A helical surface that mixes greasy, polar and charged side chains poses a chemical problem: a binder must shield the greasy groups from water without leaving the others buried and unpaired. Here the surface belongs to a nuclear pore protein from flowering plants (Mesangiospermae), possibly a single domain of it, and the binder is a nanobody.

Target: MELLMEILLWDGGIQLLLGPSGMGEGELKKYMMDWRSRQQFLLEAAHRCQEAGLYDKDVEIHKRVGAFAMALQTINKCLSDAVSAMAWSMLDGESRAAALIHSGNEILETTRNSSEASIQEKDLISKQQTVLRQLEAHPLLQKQYASYLP

Starting nanobody: QVQLQESGGGLVQAGGSLRLSCAASGSIFSRNASGWYRQAPGKEREFVAGILPNGKTHYADSVKGRFTISRDNAKNTVYLQMNSLKPEDTAVYYCAVARVTLLGPDIVIKVRIDYWGQGTQVTVSS

Predicted structure:
Amino acid sequence: MELLMEILLWDGGIQLLLGPSGMGEGELKKYMMDWRSRQQFLLEAAHRCQEAGLYDKDVEIHKRVGAFAMALQTINKCLSDAVSAMAWSMLDGESRAAALIHSGNEILETTRNSSEASIQEKDLISKQQTVLRQLEAHPLLQKQYASYLP
Amino acid sequence: QVQLQESGGGLVQAGGSLRLSCAASGSIFSRNASGWYRQAPGKEREFVAGILPNGKTHYADSVKGRFTISRDNAKNTVYLQMNSLKPEDTAVYYCAVARVTLLGPDIVIKVRIDYWGQGTQVTVSS
């Protein structure tokens, strides 16, 4: 259990244990046959990632378990922290902000294509979407975000 | 007119801890944002940590997990607890009182420093 947790936190560990994004296959089910146990393990791993400041892994793990509101919450937290740090420092956080906005928009598109979210989950997603849109429209981020748009 | 007095600086070995204090001559920290900045020799003054009137805190990436800003409104004092100190933390540390512009309750989008302290030297030896 702890060894699997350590592997997941390494570079490439998510891809090894959970498979490539969009494939849904991974090595973790060879070690944990019960899907409820896998879900609990992954939620604990995401919690450890959050405590360790590994927010990219936190978001990815939450996406893989279908916890999209939690993934968006972490994205909005990171974006809020980046905006605040820029303001305090008068320094540029635009590359991180741009990546987080892109990831948030990807999650929102995924949720539009799903009809299975509960009313409670849809409400939580809508609240996070409002926060993301407010941050995305902020003049400081708009200037920096536009610089990194593909 | 507000006066800010820093204390608690000094020499410490790498891995050690120090606690900086910033006392104000008026009841200023309950109504204003405040923070710590530092300036190493030959470098620009940089943000370390900030705290809003509502207690929300923000940190530079270089100090997250090692430094903690806190406030005691009854003593009109802001603190910086510095743990796991590294030689690169060597700098003069300045207390600051700021006005901030917020987006929502917690997101700082603009900072204007109204008052600076005189600074306190922190030296971390290897």

All structures and outcomes here are computed rather than measured, so real binding may differ.

Numbering is sequential along each chain, and residues are the nanobody's unless marked as the target's. Each variant is made from and compared with the template, the best design so far. The first template is the starting nanobody, which has no reliably predicted position on the target.

## Variant 1

Does V100D/I107V/V108Y/I109S gain or lose affinity for the target?

Result: It loses predicted affinity. These mutations add charge and polarity to the long CDR3 loop, but neither design docks convincingly, so contacts cannot explain the loss.

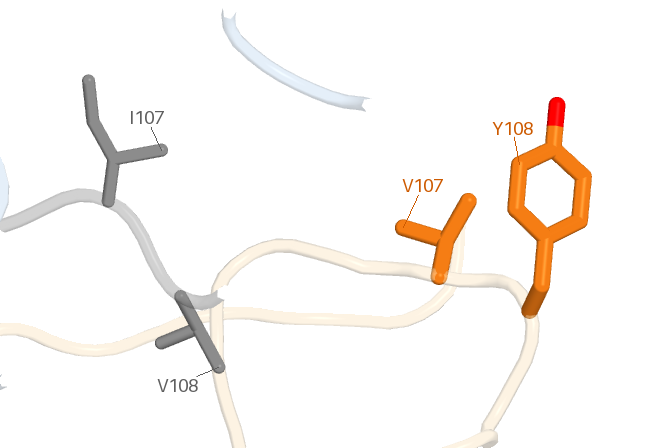
I107V and V108Y are shown with the old binder laid onto the new pose, old side chains gray and new ones orange; target residues, blue elsewhere, are too distant to draw. Each close-up shows one of several predicted models, with close polar atoms joined by dashes; a bond that most other predictions lack is treated as absent in the text.

## Variant 2

Might I51L/I107H/V108M/V111W be expected to bind more poorly?

Result: Yes, poorer binding is expected. A conservative CDR2 swap accompanies bulkier CDR3 residues, and the placement stays uncertain.

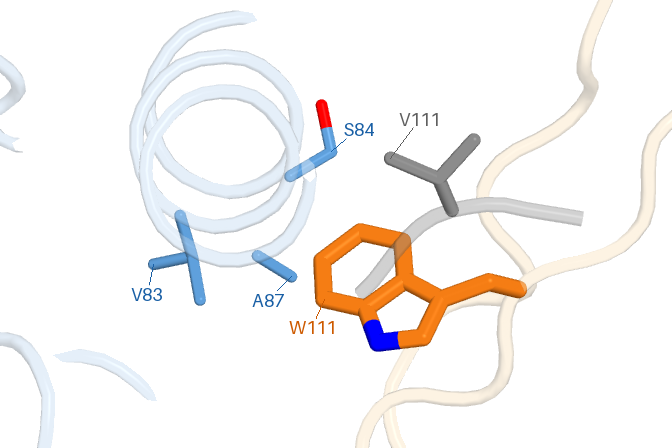
V111W is shown with target V83, S84 and A87, the old binder overlaid on the new pose.

## Variant 3

Is G50S/H58V/L103F/I109P a gain, a loss or neutral for binding?

Result: A predicted loss. CDR2 and CDR3 both change, and without a dependable pose the cause is unclear.

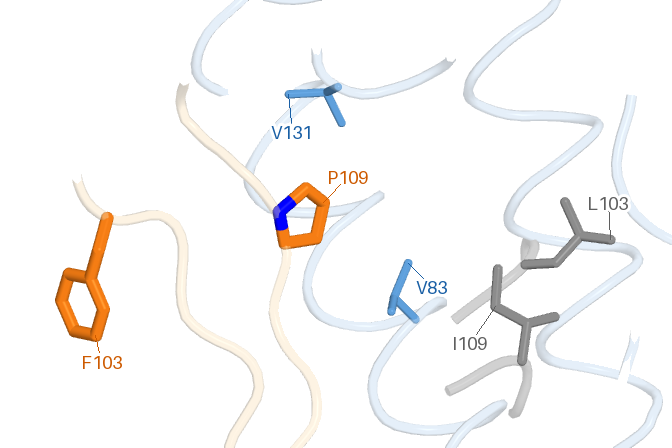
I109P and L103F are shown with target V83 and V131, the old binder overlaid on the new pose.

## Variant 4

Does L103M/I109L/V111L give the target a stronger partner than the template?

Result: No, a weaker one is predicted. Exchanging one hydrophobic shape for another in CDR3 leaves the docking unresolved.

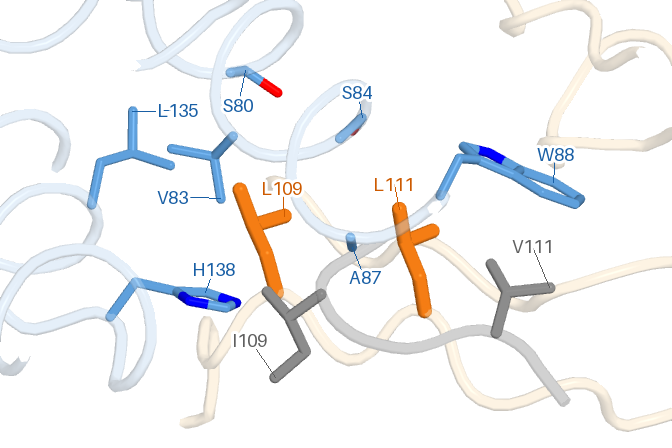
I109L and V111L appear among target residues including S80, V83, L135 and H138.

## Variant 5

What is the net effect of I107R/V108T/K110R/V111P on binding?

Result: A predicted net loss. CDR3 becomes more positive, again with no trustworthy contacts to interpret. The starting nanobody remains the template.

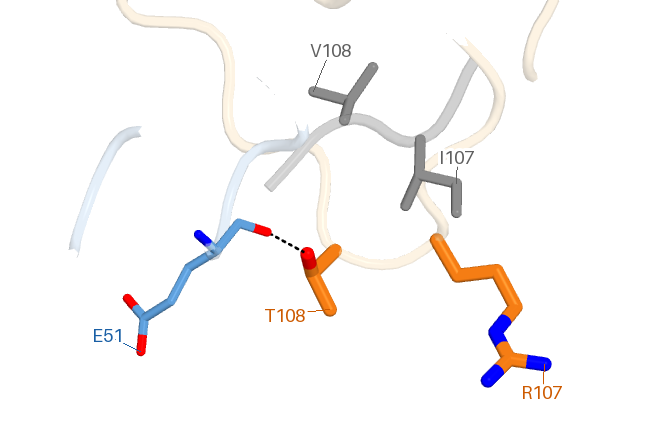
I107R and V108T are shown with target E51, the old binder overlaid on the new pose.

## Variant 6

Is K110V a gain-of-affinity mutation?

Result: Yes, predicted affinity improves, and a defined pose emerges. In CDR3, V110 nestles against target S84, A87 and W88 while its backbone hydrogen-bonds to that serine. A compact, uncharged side chain probably suits this largely nonpolar patch better than lysine, whose charge is costly to bury. This becomes the template.

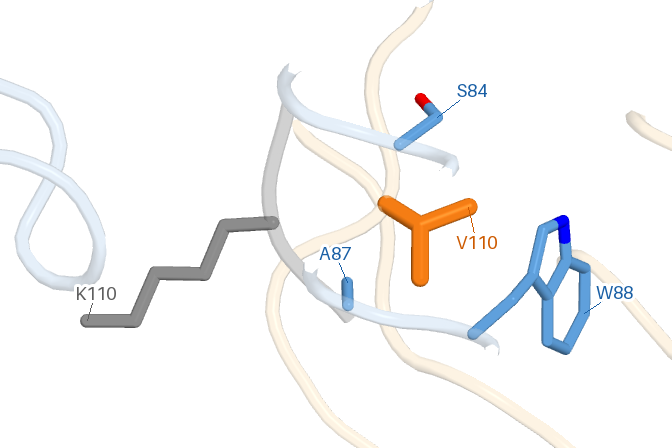
K110V is shown with target S84, A87 and W88, the old binder overlaid on the new pose.

## Variant 7

Does S34G/K56R/H58Y gain or lose affinity?

Result: It gains predicted affinity and becomes the template. In CDR2, H58 touches and hydrogen-bonds to target W88; Y58 instead bonds to target D81 and spreads across target D81, S84, W88 and M90. R56 keeps the salt bridge to target D81, despite the like charge of target K77 nearby. Position 34 in CDR1 only grazes target W88 either way. Tyrosine's wider coverage is a plausible cause, though it is not tested alone.

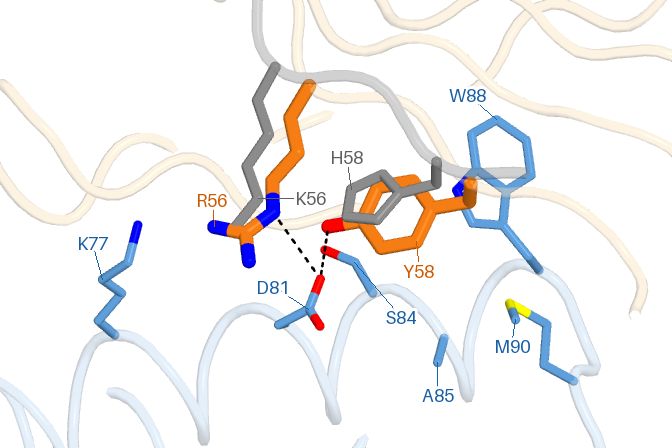
H58Y and K56R appear among target residues including K77, D81, W88 and M90.

## Variant 8

Might Y58A/A98N/I109T/V111I bind more poorly?

Result: Yes, poorer binding is expected. A58 retains only target W88, and T109 keeps target S80 but loses target L135 and H138. N98 gains a hydrogen bond to target W88, while A33 and framework Y37 lose hold of that residue. The lost packing probably outweighs new contacts from L52 and I107.

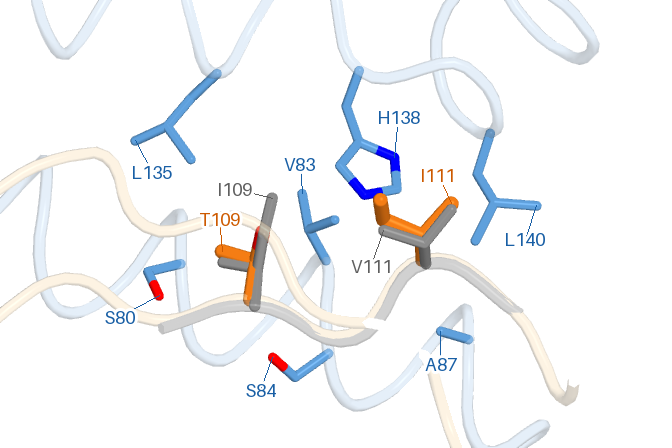
I109T and V111I appear among target residues including S80, L135 and H138.

## Variant 9

Is L102Y/L103P/P105D a gain, a loss or neutral?

Result: A predicted gain, and the new template. P103 preserves leucine's contacts with target Q134 and L135, Y102 brushes target Q134, and position 105 still has no lasting contact. V110 adds a backbone hydrogen bond to target H138 and V111 reaches target P139, although Y58 loses its packing against target D81. Together the mutations may settle CDR3 into a better-fitting shape.

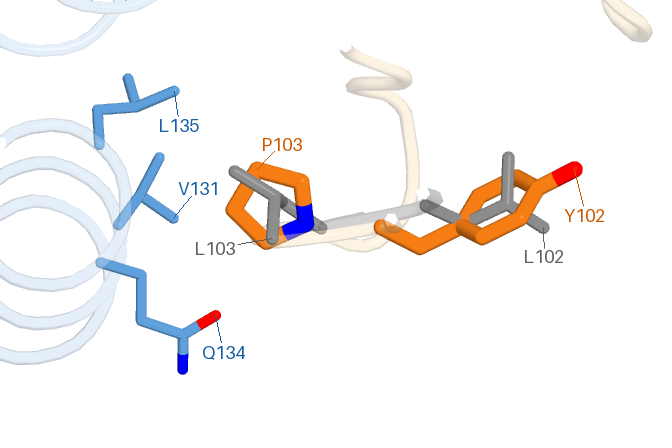
L103P and L102Y are shown with target V131, Q134 and L135.

## Variant 10

Does P103L/V110N/R112K give the target a stronger partner?

Result: No, a far weaker one is predicted. N110 loses both backbone hydrogen bonds and merely skims target A87, L103 loses target L135, and position 112 stays unengaged. The pose shifts: V108 now bonds to target S84, while R56 and Y58 lose their bonds to target D81. Polar asparagine probably suits valine's patch poorly, as lysine seems to.

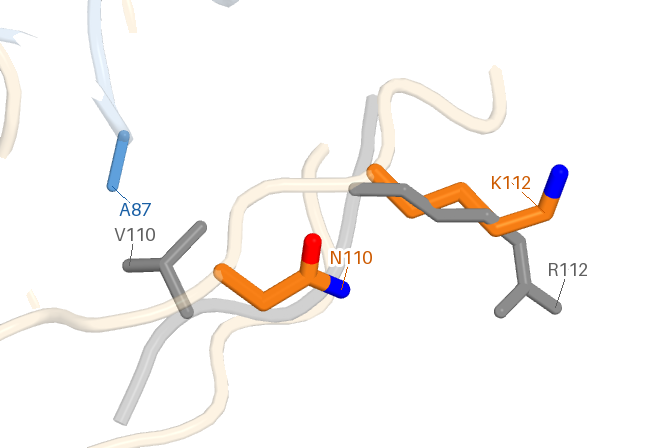
V110N and R112K are shown with target A87, the old binder overlaid on the new pose.

## Variant 11

What is the net effect of G50K/Y58N/R99G/G104R?

Result: A large predicted loss, with no reliable pose left. In the template, G50 lies near target W88 and G104 near target V131, so long, charged replacements may crowd the interface. Removing the Y58 ring could also contribute.

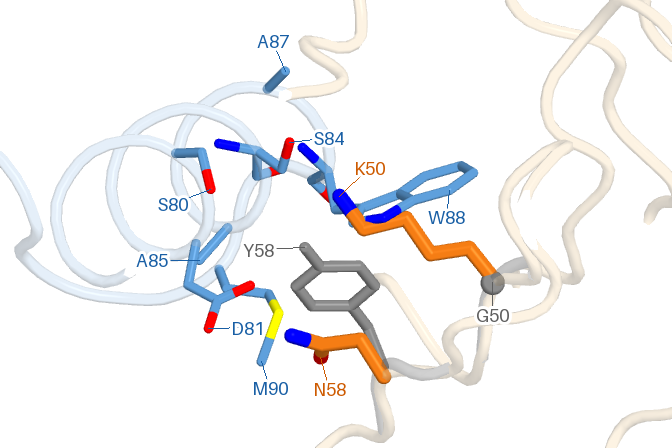
Y58N and G50K are laid onto the earlier pose, near target residues including D81, S84 and W88.

## Variant 12

Is V111I a gain-of-affinity mutation?

Result: No, predicted affinity is essentially unchanged. Both side chains rest on target P139, and the extra carbon finds no new partner. The template keeps valine.

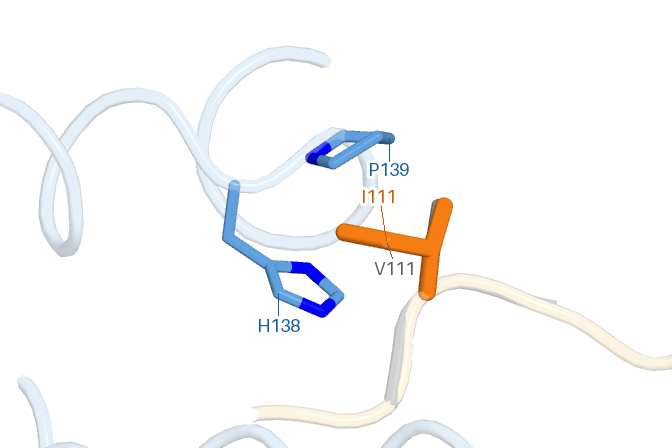
V111I is shown with target H138 and P139.

## Variant 13

Does G34M/G50Q/G104N gain or lose affinity?

Result: It loses a great deal of predicted affinity and no longer docks convincingly. Three glycines acquire side chains, two beside target W88 and one beside target V131. Crowding or lost backbone freedom is a likely cause, but the three effects cannot be separated.

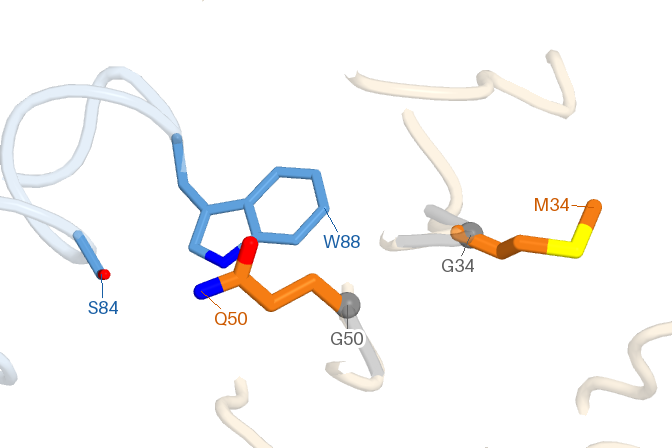
G50Q and G34M are laid onto the earlier pose, with target S84 and W88.

## Variant 14

Might G34D/R56Q/Y58W bind more poorly?

Result: No, similar binding is expected, and the template stays. Q56 replaces the salt bridge to target D81 with a hydrogen bond. W58 gives up tyrosine's hydrogen bond but adds packing against target D81 and A85, perhaps compensating. D34 still just grazes target W88, so glycine is apparently not essential there.

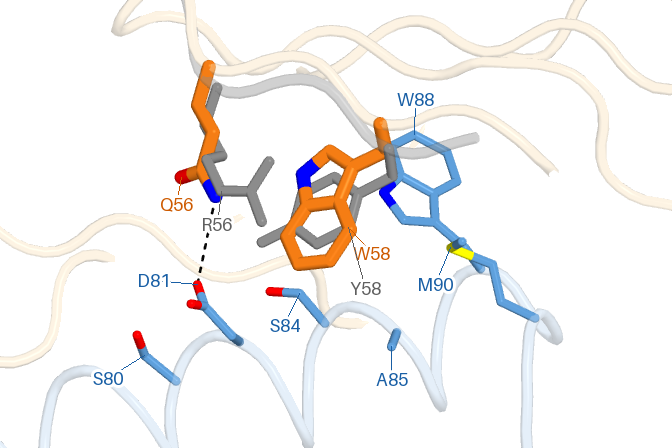
Y58W and R56Q appear among target residues including D81, A85, W88 and M90.

## Variant 15

Is Y59Q/I109L/V110F/V111L a gain, a loss or neutral?

Result: A large predicted loss. F110 still meets target A87 and W88 but forfeits both backbone hydrogen bonds, possibly because its ring holds the loop away. L109 loses target S80, L111 loses target P139, and A98 loses target W88. Position 59 remains marginal beside target M90. Hydrophobic character alone seems insufficient without the shape to match.

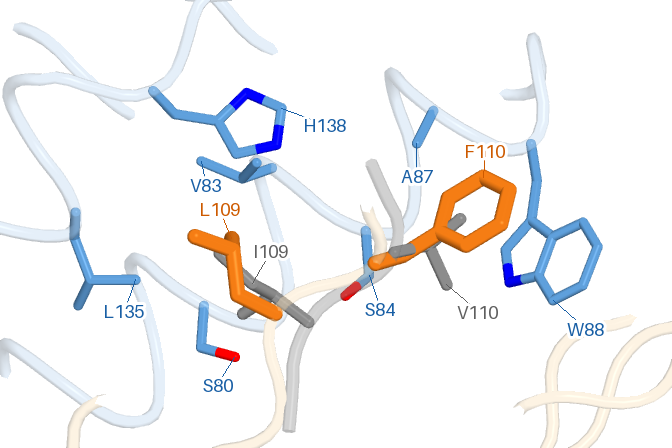
V110F and I109L appear among target residues including S84, A87, W88 and H138.

## Variant 16

Does Y58D/Y102N/G104L/I113L give the target a stronger partner?

Result: No, a far weaker one is predicted, and its placement becomes uncertain. In the template's pose, D58 would replace a well-packed ring with a negative charge near target D81. L104 may crowd target V131, and L113 may disturb isoleucine's contact with target W88. Any of these could contribute.

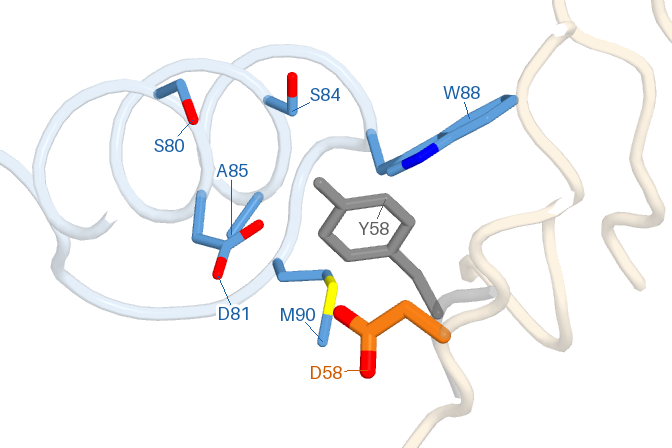
Y58D is laid onto the earlier pose, near target residues including D81, W88 and M90.

## Variant 17

What is the net effect of T101K/D105P/V111I/R112K?

Result: A predicted net gain, and the mutations are kept. I111 rests on target P139 as valine does, a swap that is neutral alone. Positions 101, 105 and 112 have no persistent target contact before or after, so the contacts do not explain the gain; loop shape or charge may matter.

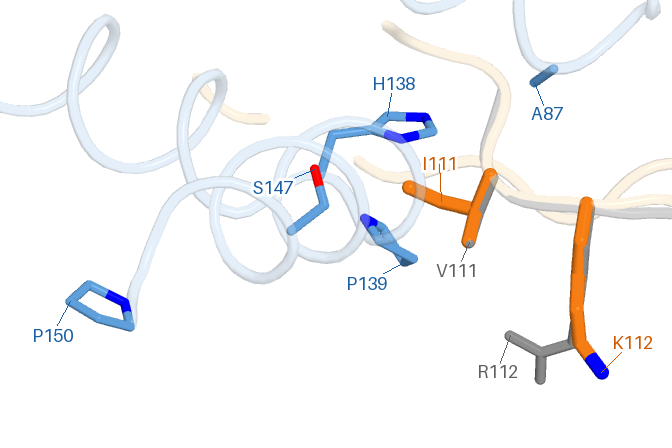
V111I and R112K appear among target residues including A87, H138 and P139.

## What the target wants

Variant 17 is the best design overall, predicted to bind far better than the start, with moderate confidence in its modelled interface. It carries S34G/K56R/H58Y/T101K/L102Y/L103P/K110V/V111I/R112K, with position 105 back to proline.

Final nanobody: QVQLQESGGGLVQAGGSLRLSCAASGSIFSRNAGGWYRQAPGKEREFVAGILPNGRTYYADSVKGRFTISRDNAKNTVYLQMNSLKPEDTAVYYCAVARVKYPGPDIVIVIKIDYWGQGTQVTVSS

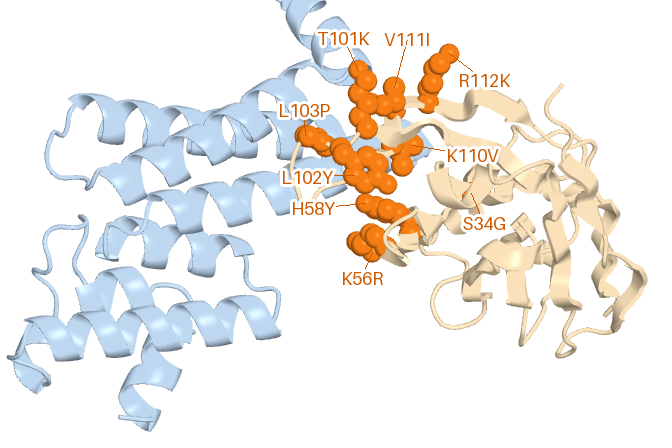
The final complex shows the target in pale blue and the binder in pale orange, with side chains that differ from the start as orange spheres.

The predictions favor surrounding target W88 with nonpolar and aromatic side chains, here A33, Y37, F47, L52, Y58, A98, V110 and I113. The clearest preference is for compact, hydrophobic valine at 110, whose backbone bonds to target S84 and H138. Beside it, they favor isoleucine at 109 against target S80, V83 and L135, and valine or isoleucine at 111 against target P139, while P103 covers target Q134 and L135. In CDR2, they favor a large aromatic residue at 58 and a hydrogen-bond donor at 56 for target D81.

The predictions disfavor polar or bulky residues at 110, small residues at 58, and replacing G50 or G104, although these cautions rest mostly on variants with several mutations at once.